# Reading a nanobody interface with oligoendopeptidase F

## The starting design

The target is oligoendopeptidase F from a Saprospiraceae bacterium, possibly just one domain of it, and the binder is a 116-residue nanobody. Every structure and binding outcome here is computed rather than measured.

Target sequence: MTDKAKVYLSDLHFEHNQWLSELKFWDEEINSFTKRLEEVVERYNDNEIRAKIEHFQNRFLLNHQAINKQIKEVNKHEKILARYAEHHMSTLENTPVHDHASLRELMQVQRAMYAELKSEYYSFLTKNI

Starting nanobody: EVQLVESGGGLVQAGGSLRLFCAASGFTLRDYYVAWLRQAPGKRREWVALIRSASLIIYADSVKDRFTISRDNAKNTVSLQMNSLKPEDTAIYFCARIDLAMNFLWGQGTQVTVSS

Computed backbone of the complex, before any changes:
Amino acid sequence: MTDKAKVYLSDLHFEHNQWLSELKFWDEEINSFTKRLEEVVERYNDNEIRAKIEHFQNRFLLNHQAINKQIKEVNKHEKILARYAEHHMSTLENTPVHDHASLRELMQVQRAMYAELKSEYYSFLTKNI
Amino acid sequence: EVQLVESGGGLVQAGGSLRLFCAASGFTLRDYYVAWLRQAPGKRREWVALIRSASLIIYADSVKDRFTISRDNAKNTVSLQMNSLKPEDTAIYFCARIDLAMNFLWGQGTQVTVSS
């Protein structure tokens, strides 16, 4: 229970690449959803529907900002890993491991927030479009 | 005037229990993701638990099955029930509100000390 498992640089690098792939894909989806809403808003005169469209537009903008912030954080941690690789280290100290675990938790939050937003968006489209 | 206030911290023996509360003023907690994080002396802040709804709760592995996060929308609070406490749970516990842009609003924290 008390042994400190070795943490390999290659394992963290692999996980960072997975996260970047997810984030970049979500960024593309948000851009697509934003364009779709710009097309749809032209069709509706109902104040309630237009208010909902504006609400989604604002949420997409905020989530896009969060995604970009996370991409920057993952890239920052990649630079730290690159420094360890320059010194021929294959295993990591407590601080980089803890920072990575913290970033993993933030990725879980981002993933949950995006999934919820996307589900609500699709439900809105199904009911009103 | 928008703030989070943690309470319920204190000294407890190993194996004991504590319940922490996070109360919001100036806004409605229901609309946000709410998290508990903790920071031990000389260490970085670490994740403990997250709640969005009864069906969307995430725990750190180190506290899973011992800690329970819950939300009381009527009282505008989130709580953290901590059972089977260990000395390594000693930390300042912070409540945080998380918005859609991943901006955090932090409370000032409450100290939890677990003696052996």

Numbering is sequential along each chain, with no antibody scheme. Residues belong to the binder unless assigned to the target.

The nanobody lies across a helical surface. In CDR3, L100 rests on target R59 and L62, M102 nestles among target A66, L106, V109, Q110 and M113, and the A101 backbone and N103 hydrogen-bond to target K69. Y33 in CDR1 and R52 in CDR2 both engage target E116, while framework W47 covers target E105 and V109.

## CDR3 and the neighboring CDR2

Does L100D/A101S leave predicted binding better or worse than in the starting design, the first running best?

Result: Worse. D100 forms a salt bridge with target R59, but S101 loses the backbone hydrogen bond to target K69, and M102 slips off target L106. The new charge pair apparently cannot offset these losses.

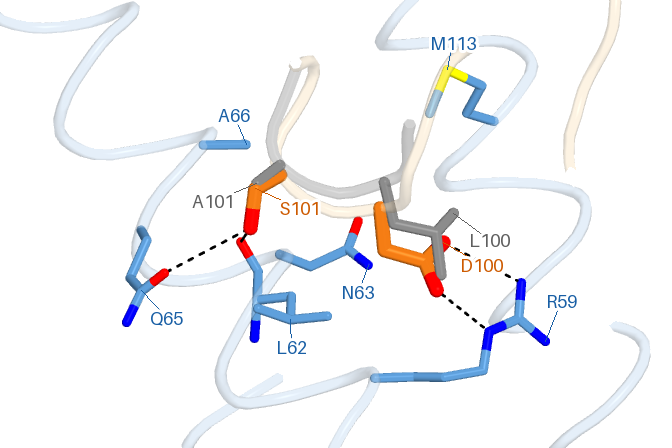
L100D/A101S near target R59, L62 and A66, with old side chains gray, new ones orange and target residues blue. The close-ups each come from a single predicted structure, whose polar contacts are dashed; the text goes by what most predictions agree on, which may be fewer bonds.

Is the target predicted to be bound more firmly with R52L/I98T/L100T?

Result: No, far less firmly, and no reliable pose emerges. The edits remove a salt bridge to target E116 and shrink two hydrophobic side chains that lay against target V109, M113 and L62. Any of these could matter.

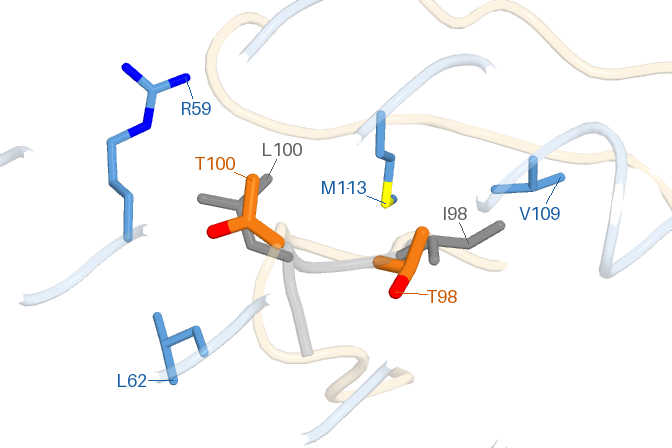
I98T and L100T laid onto the earlier pose, near target R59, L62, V109 and M113.

Does A54V/S55D/A101S strengthen or weaken the modelled complex?

Result: It weakens it greatly, leaving the placement uncertain. Neither A54 nor S55 had a stable contact, and A101 bonded through its backbone, so the old contacts offer little explanation.

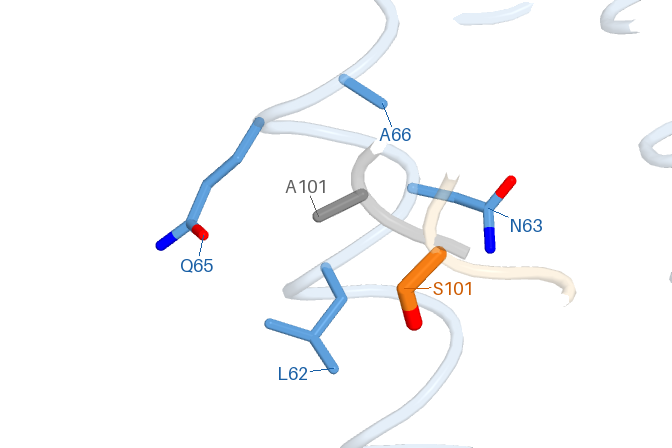
A101S beside target L62, Q65 and A66.

Should S55G be considered a predicted gain-of-binding variant?

Result: Yes, it gains binding and becomes the running best. Neither residue holds a steady contact, and the only new feature puts R52 near the like-charged target R59. The contacts do not explain the gain, though glycine may ease the CDR2 turn.

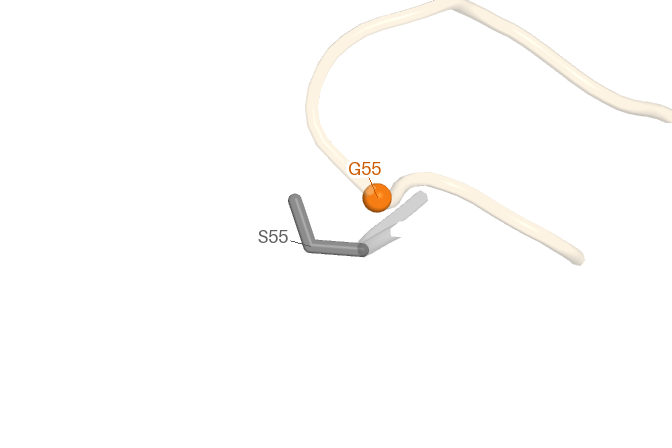
S55G, with the earlier binder laid onto the candidate's pose and no target residue close enough to draw.

Is S53M/M102L likely to hurt the interaction?

Result: No, it is predicted to help, and both edits carry forward. L102 keeps target A66 and M113, trades V109 for Q70, L106 and Q110, and adds a backbone hydrogen bond to target K69. M53 makes no lasting contact, while R52 gains a salt bridge to target E120. Branched leucine plausibly fits this hollow better, although neither edit is tested alone.

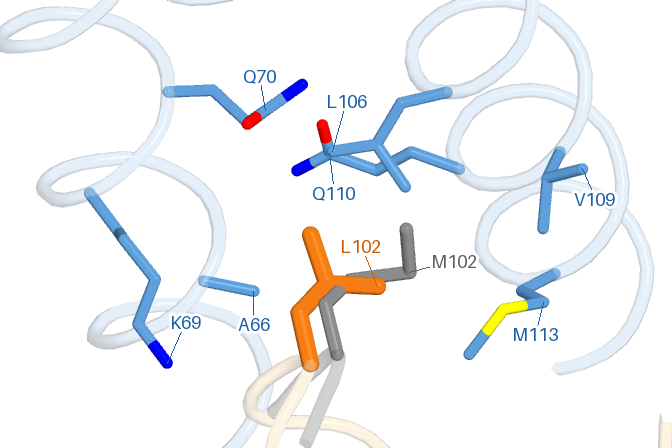
M102L among target A66, K69, Q70, L106, Q110 and M113.

Does R52H/L100I make predicted binding better or worse?

Result: Far worse, with no dependable pose. Histidine is shorter and mostly neutral, a poor substitute in the salt bridges to target E116 and E120. Isoleucine changes the shape presented to target R59 and L62. The two effects cannot be separated.

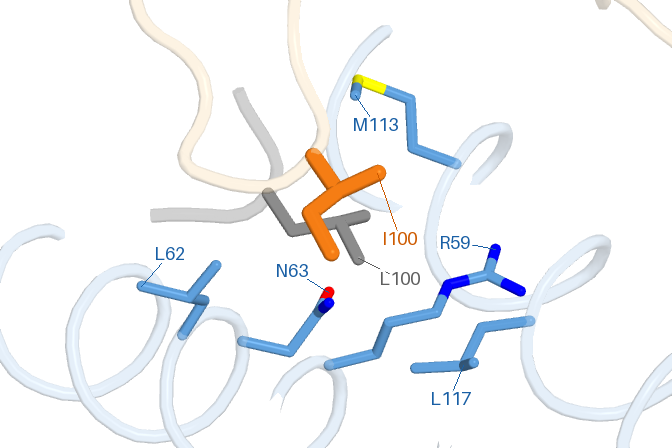
L100I near target R59, L62 and M113.

Would L50I/L56R/N103H be expected to hold the target more firmly?

Result: No, much less firmly, and the binder has no clear placement. L50 only grazed target V109, but L56 lay against target E116 and N103 hydrogen-bonded to target K69, so several contacts are at risk together.

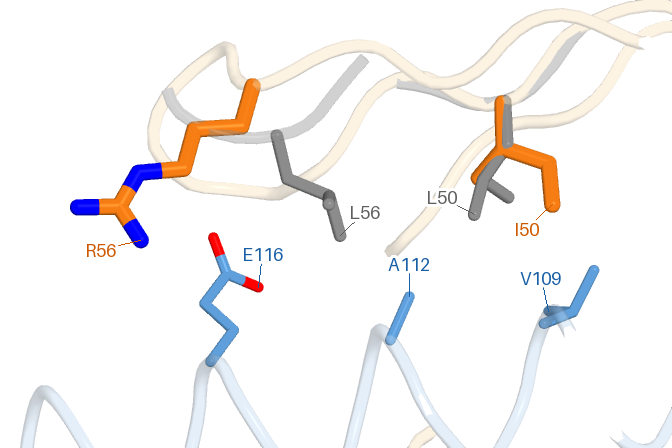
L50I and L56R laid onto the earlier pose, near target V109, A112 and E116.

Does L102P strengthen or weaken the predicted complex?

Result: It weakens it sharply, and no trustworthy pose remains. Proline lacks leucine's reach toward target L106 and M113. It also restricts the backbone, which may disturb the hydrogen bond to target K69.

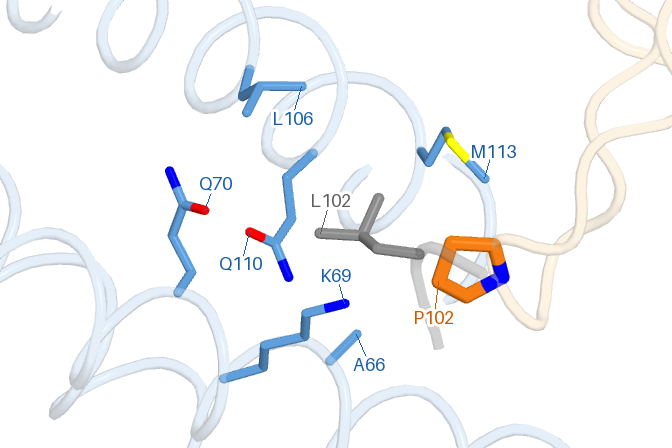
L102P among target A66, K69, L106 and M113.

Should L56R alone count as a predicted gain in binding?

Result: No, it loses heavily and yields no settled pose. Arginine might seem a natural partner for target E116, but leucine was packed against that residue. The site seems to prefer a compact nonpolar group to a long, charged one.

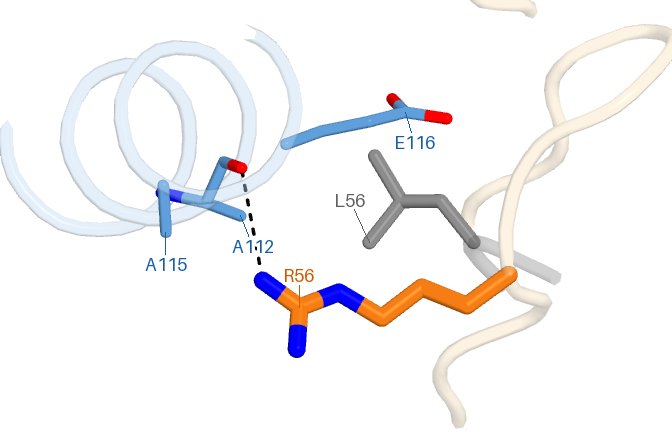
L56R beside target A112, A115 and E116.

Is A54V/A101S/L102M expected to hurt the interaction?

Result: Yes, badly, leaving the pose unresolved. A54 had no steady contact, but serine adds polarity where A101 met target L62, and methionine gives up leucine's fit at 102. Both CDR3 edits are plausible causes.

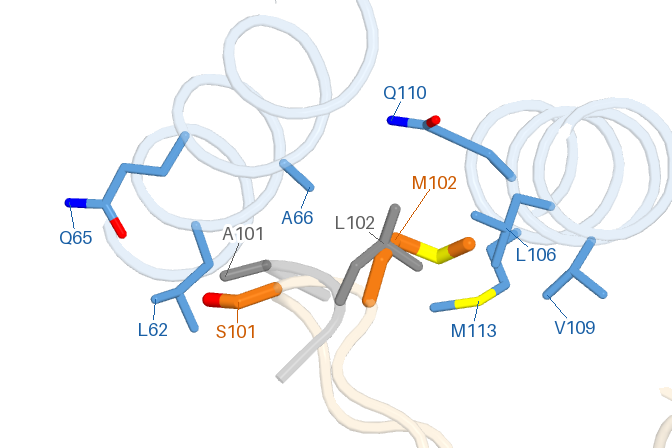
A101S and L102M near target L62, A66, L106 and M113.

## CDR1 and the flanking loops

Is modelled binding better or worse with Y33G/I58E?

Result: Far worse, without a credible pose. Glycine removes the ring that lay on target M113 and E116, along with its hydrogen bond to the latter. Glutamate puts a charge where I58 touched the nonpolar target A112.

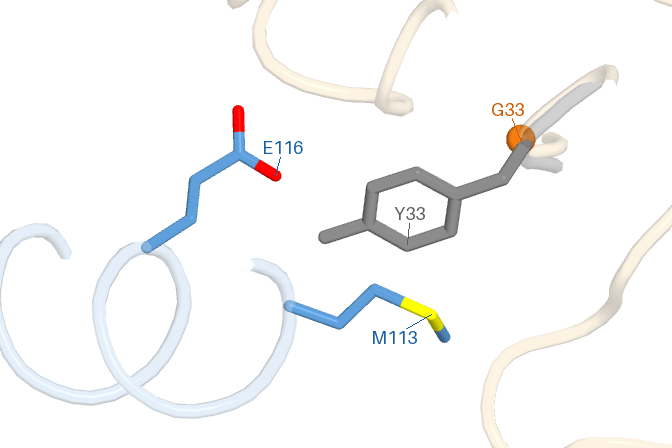
Y33G laid onto the earlier pose, beside target M113 and E116.

Is the target predicted to be held more firmly with Y33L?

Result: No, far less firmly, again with an uncertain pose. Leucine is hydrophobic but has neither a flat ring nor a hydroxyl for target E116. This single edit suggests that greasy bulk alone cannot replace tyrosine.

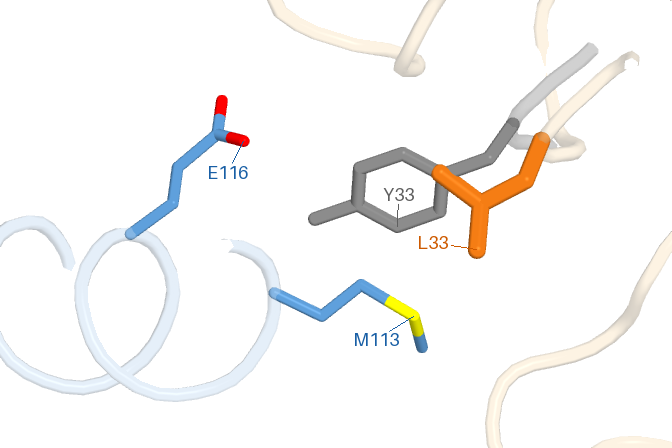
Y33L beside target M113 and E116.

Does A101S/L102M strengthen or weaken the computed complex?

Result: It weakens it severely, and no firm placement is found. The pair is therefore damaging even without A54V. Methionine at 102 supported a pose in earlier designs, which casts suspicion on serine beside target L62 without isolating it.

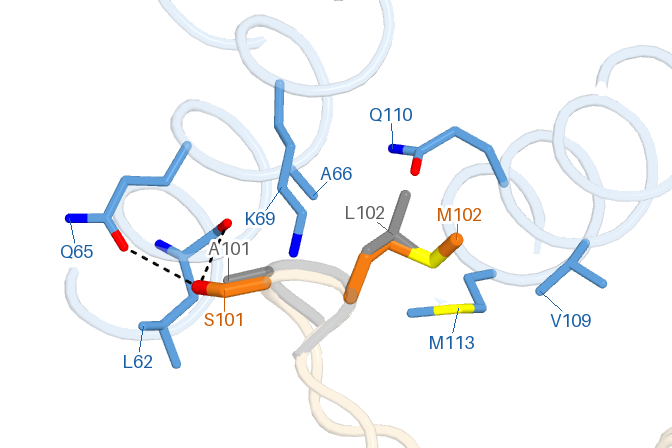
A101S and L102M near target L62, K69, Q110 and M113.

## CDR2 and CDR3 along the helices

Is R30S/R52G/A54I a gain-of-binding variant in the predictions?

Result: Yes, it gains binding, and all three edits join the running best. G52 gives up the salt bridges to target E116 and E120 but also ends the close approach to positive target R59. I54 now lies against both glutamates, and L56 exchanges its packing on target E116 for a backbone hydrogen bond. Position 30 has no steady contact before or after. Closer CDR2 packing may replace the charge pairs, though no single edit can be credited.

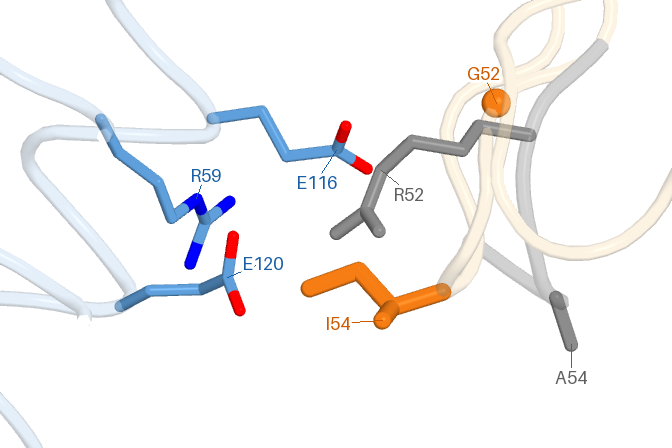
R52G and A54I near target R59, E116 and E120.

Is I54V/I98V/D99I likely to harm the interaction?

Result: Yes, the predicted harm is large, and the pose becomes unreliable. Valine shortens the side chain covering target E116 and E120. I98 and D99 only brushed target M113, so any effect of theirs may come through loop shape.

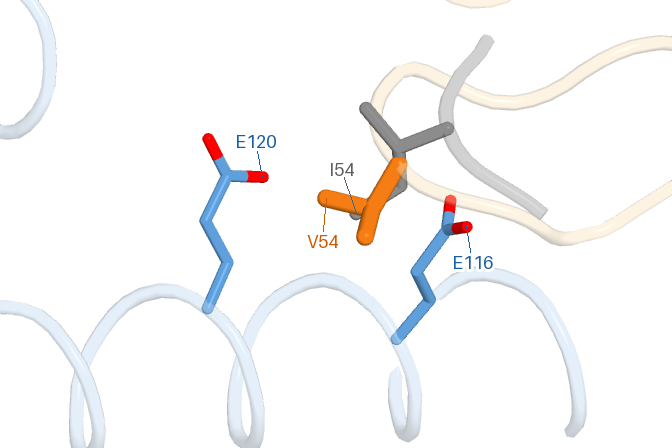
I54V beside target E116 and E120.

Does G55D/A101S leave predicted binding better or worse?

Result: Far worse, although a pose persists. S101 adds hydrogen bonds to target Q65 and the target L62 backbone, but I54 loses target E116 and L102 loses target L106. D55, like glycine, only skims target E116, yet brings a like charge. Extra hydrogen bonds seem a poor trade for packing here.

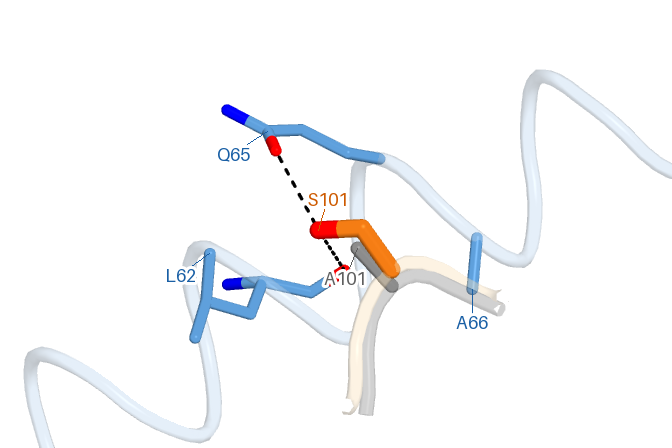
A101S beside target L62, Q65 and A66.

Should I54K/L56R/A101D bind the target more firmly in the model?

Result: No, far less firmly, with no convincing pose. Charges replace three nonpolar side chains: I54 on target E116 and E120, L56 on target A112 and M113, and A101 on target L62. Matching the glutamates' charge apparently cannot make up for this.

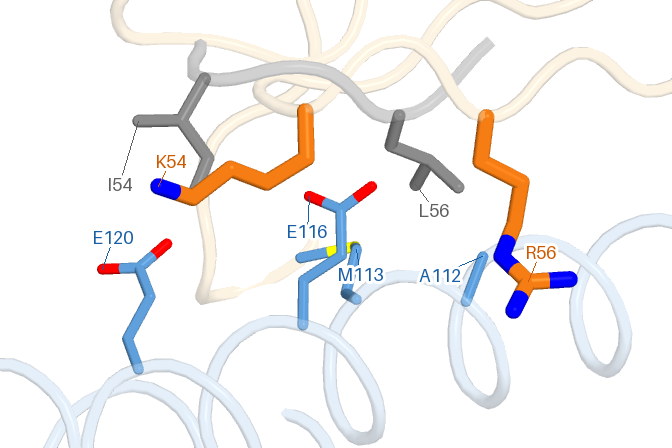
I54K and L56R near target A112, M113, E116 and E120.

Does L50I strengthen or weaken the predicted complex?

Result: It weakens it. Both residues make only glancing contact with target V109, but L56 loses its packing on target M113. Moving the branch point may nudge the neighboring loop.

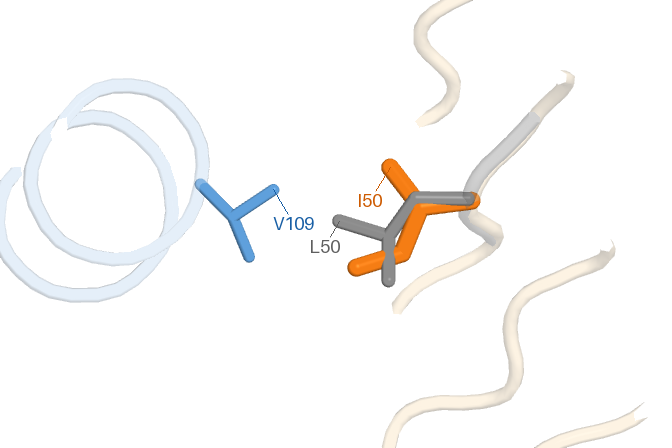
L50I beside target V109.

## What this target wants

The best design overall carries R30S/R52G/S53M/A54I/S55G/M102L. It is predicted to bind far better than the start, with a confidently modelled interface.

Final nanobody: EVQLVESGGGLVQAGGSLRLFCAASGFTLSDYYVAWLRQAPGKRREWVALIGMIGLIIYADSVKDRFTISRDNAKNTVSLQMNSLKPEDTAIYFCARIDLALNFLWGQGTQVTVSS

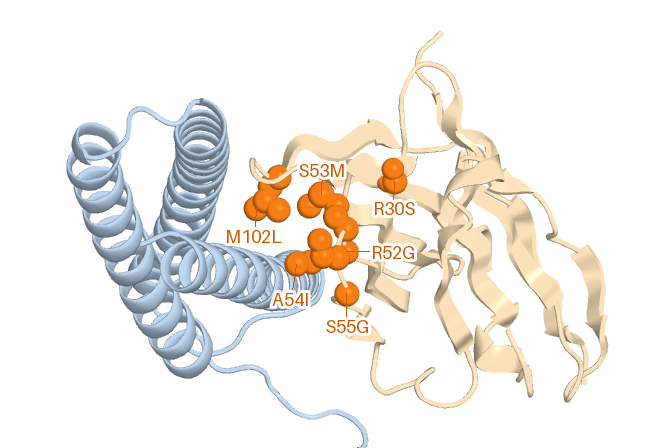
The final complex, with the target pale blue, the binder pale orange and side chains that differ from the start as orange spheres.

The predictions favor nonpolar packing secured by a few hydrogen bonds. CDR3 is best served by leucine at 102 in the hollow around target A66, L106 and M113, with L100 and a small A101 against target L62 and F104 on target L106. The backbones of 101 and 102, together with N103, hold target K69.

Around target M113, E116 and E120, they favor tyrosine at 33 and aliphatic side chains at 54 and 56, with glycines at 52 and 55 and leucine at 50. In the framework, W47 covers target V109 and R44 pairs with target E105.

The clearest things to avoid are proline at 102, arginine at 56, leucine at 33 and isoleucine at 50, each of which lowers predicted binding on its own. Serine or aspartate at 101 and replacements for L100 also fare poorly, though only ever alongside other edits. Even beside the target's charged residues, the predictions favor keeping a snug fit over adding an opposite charge.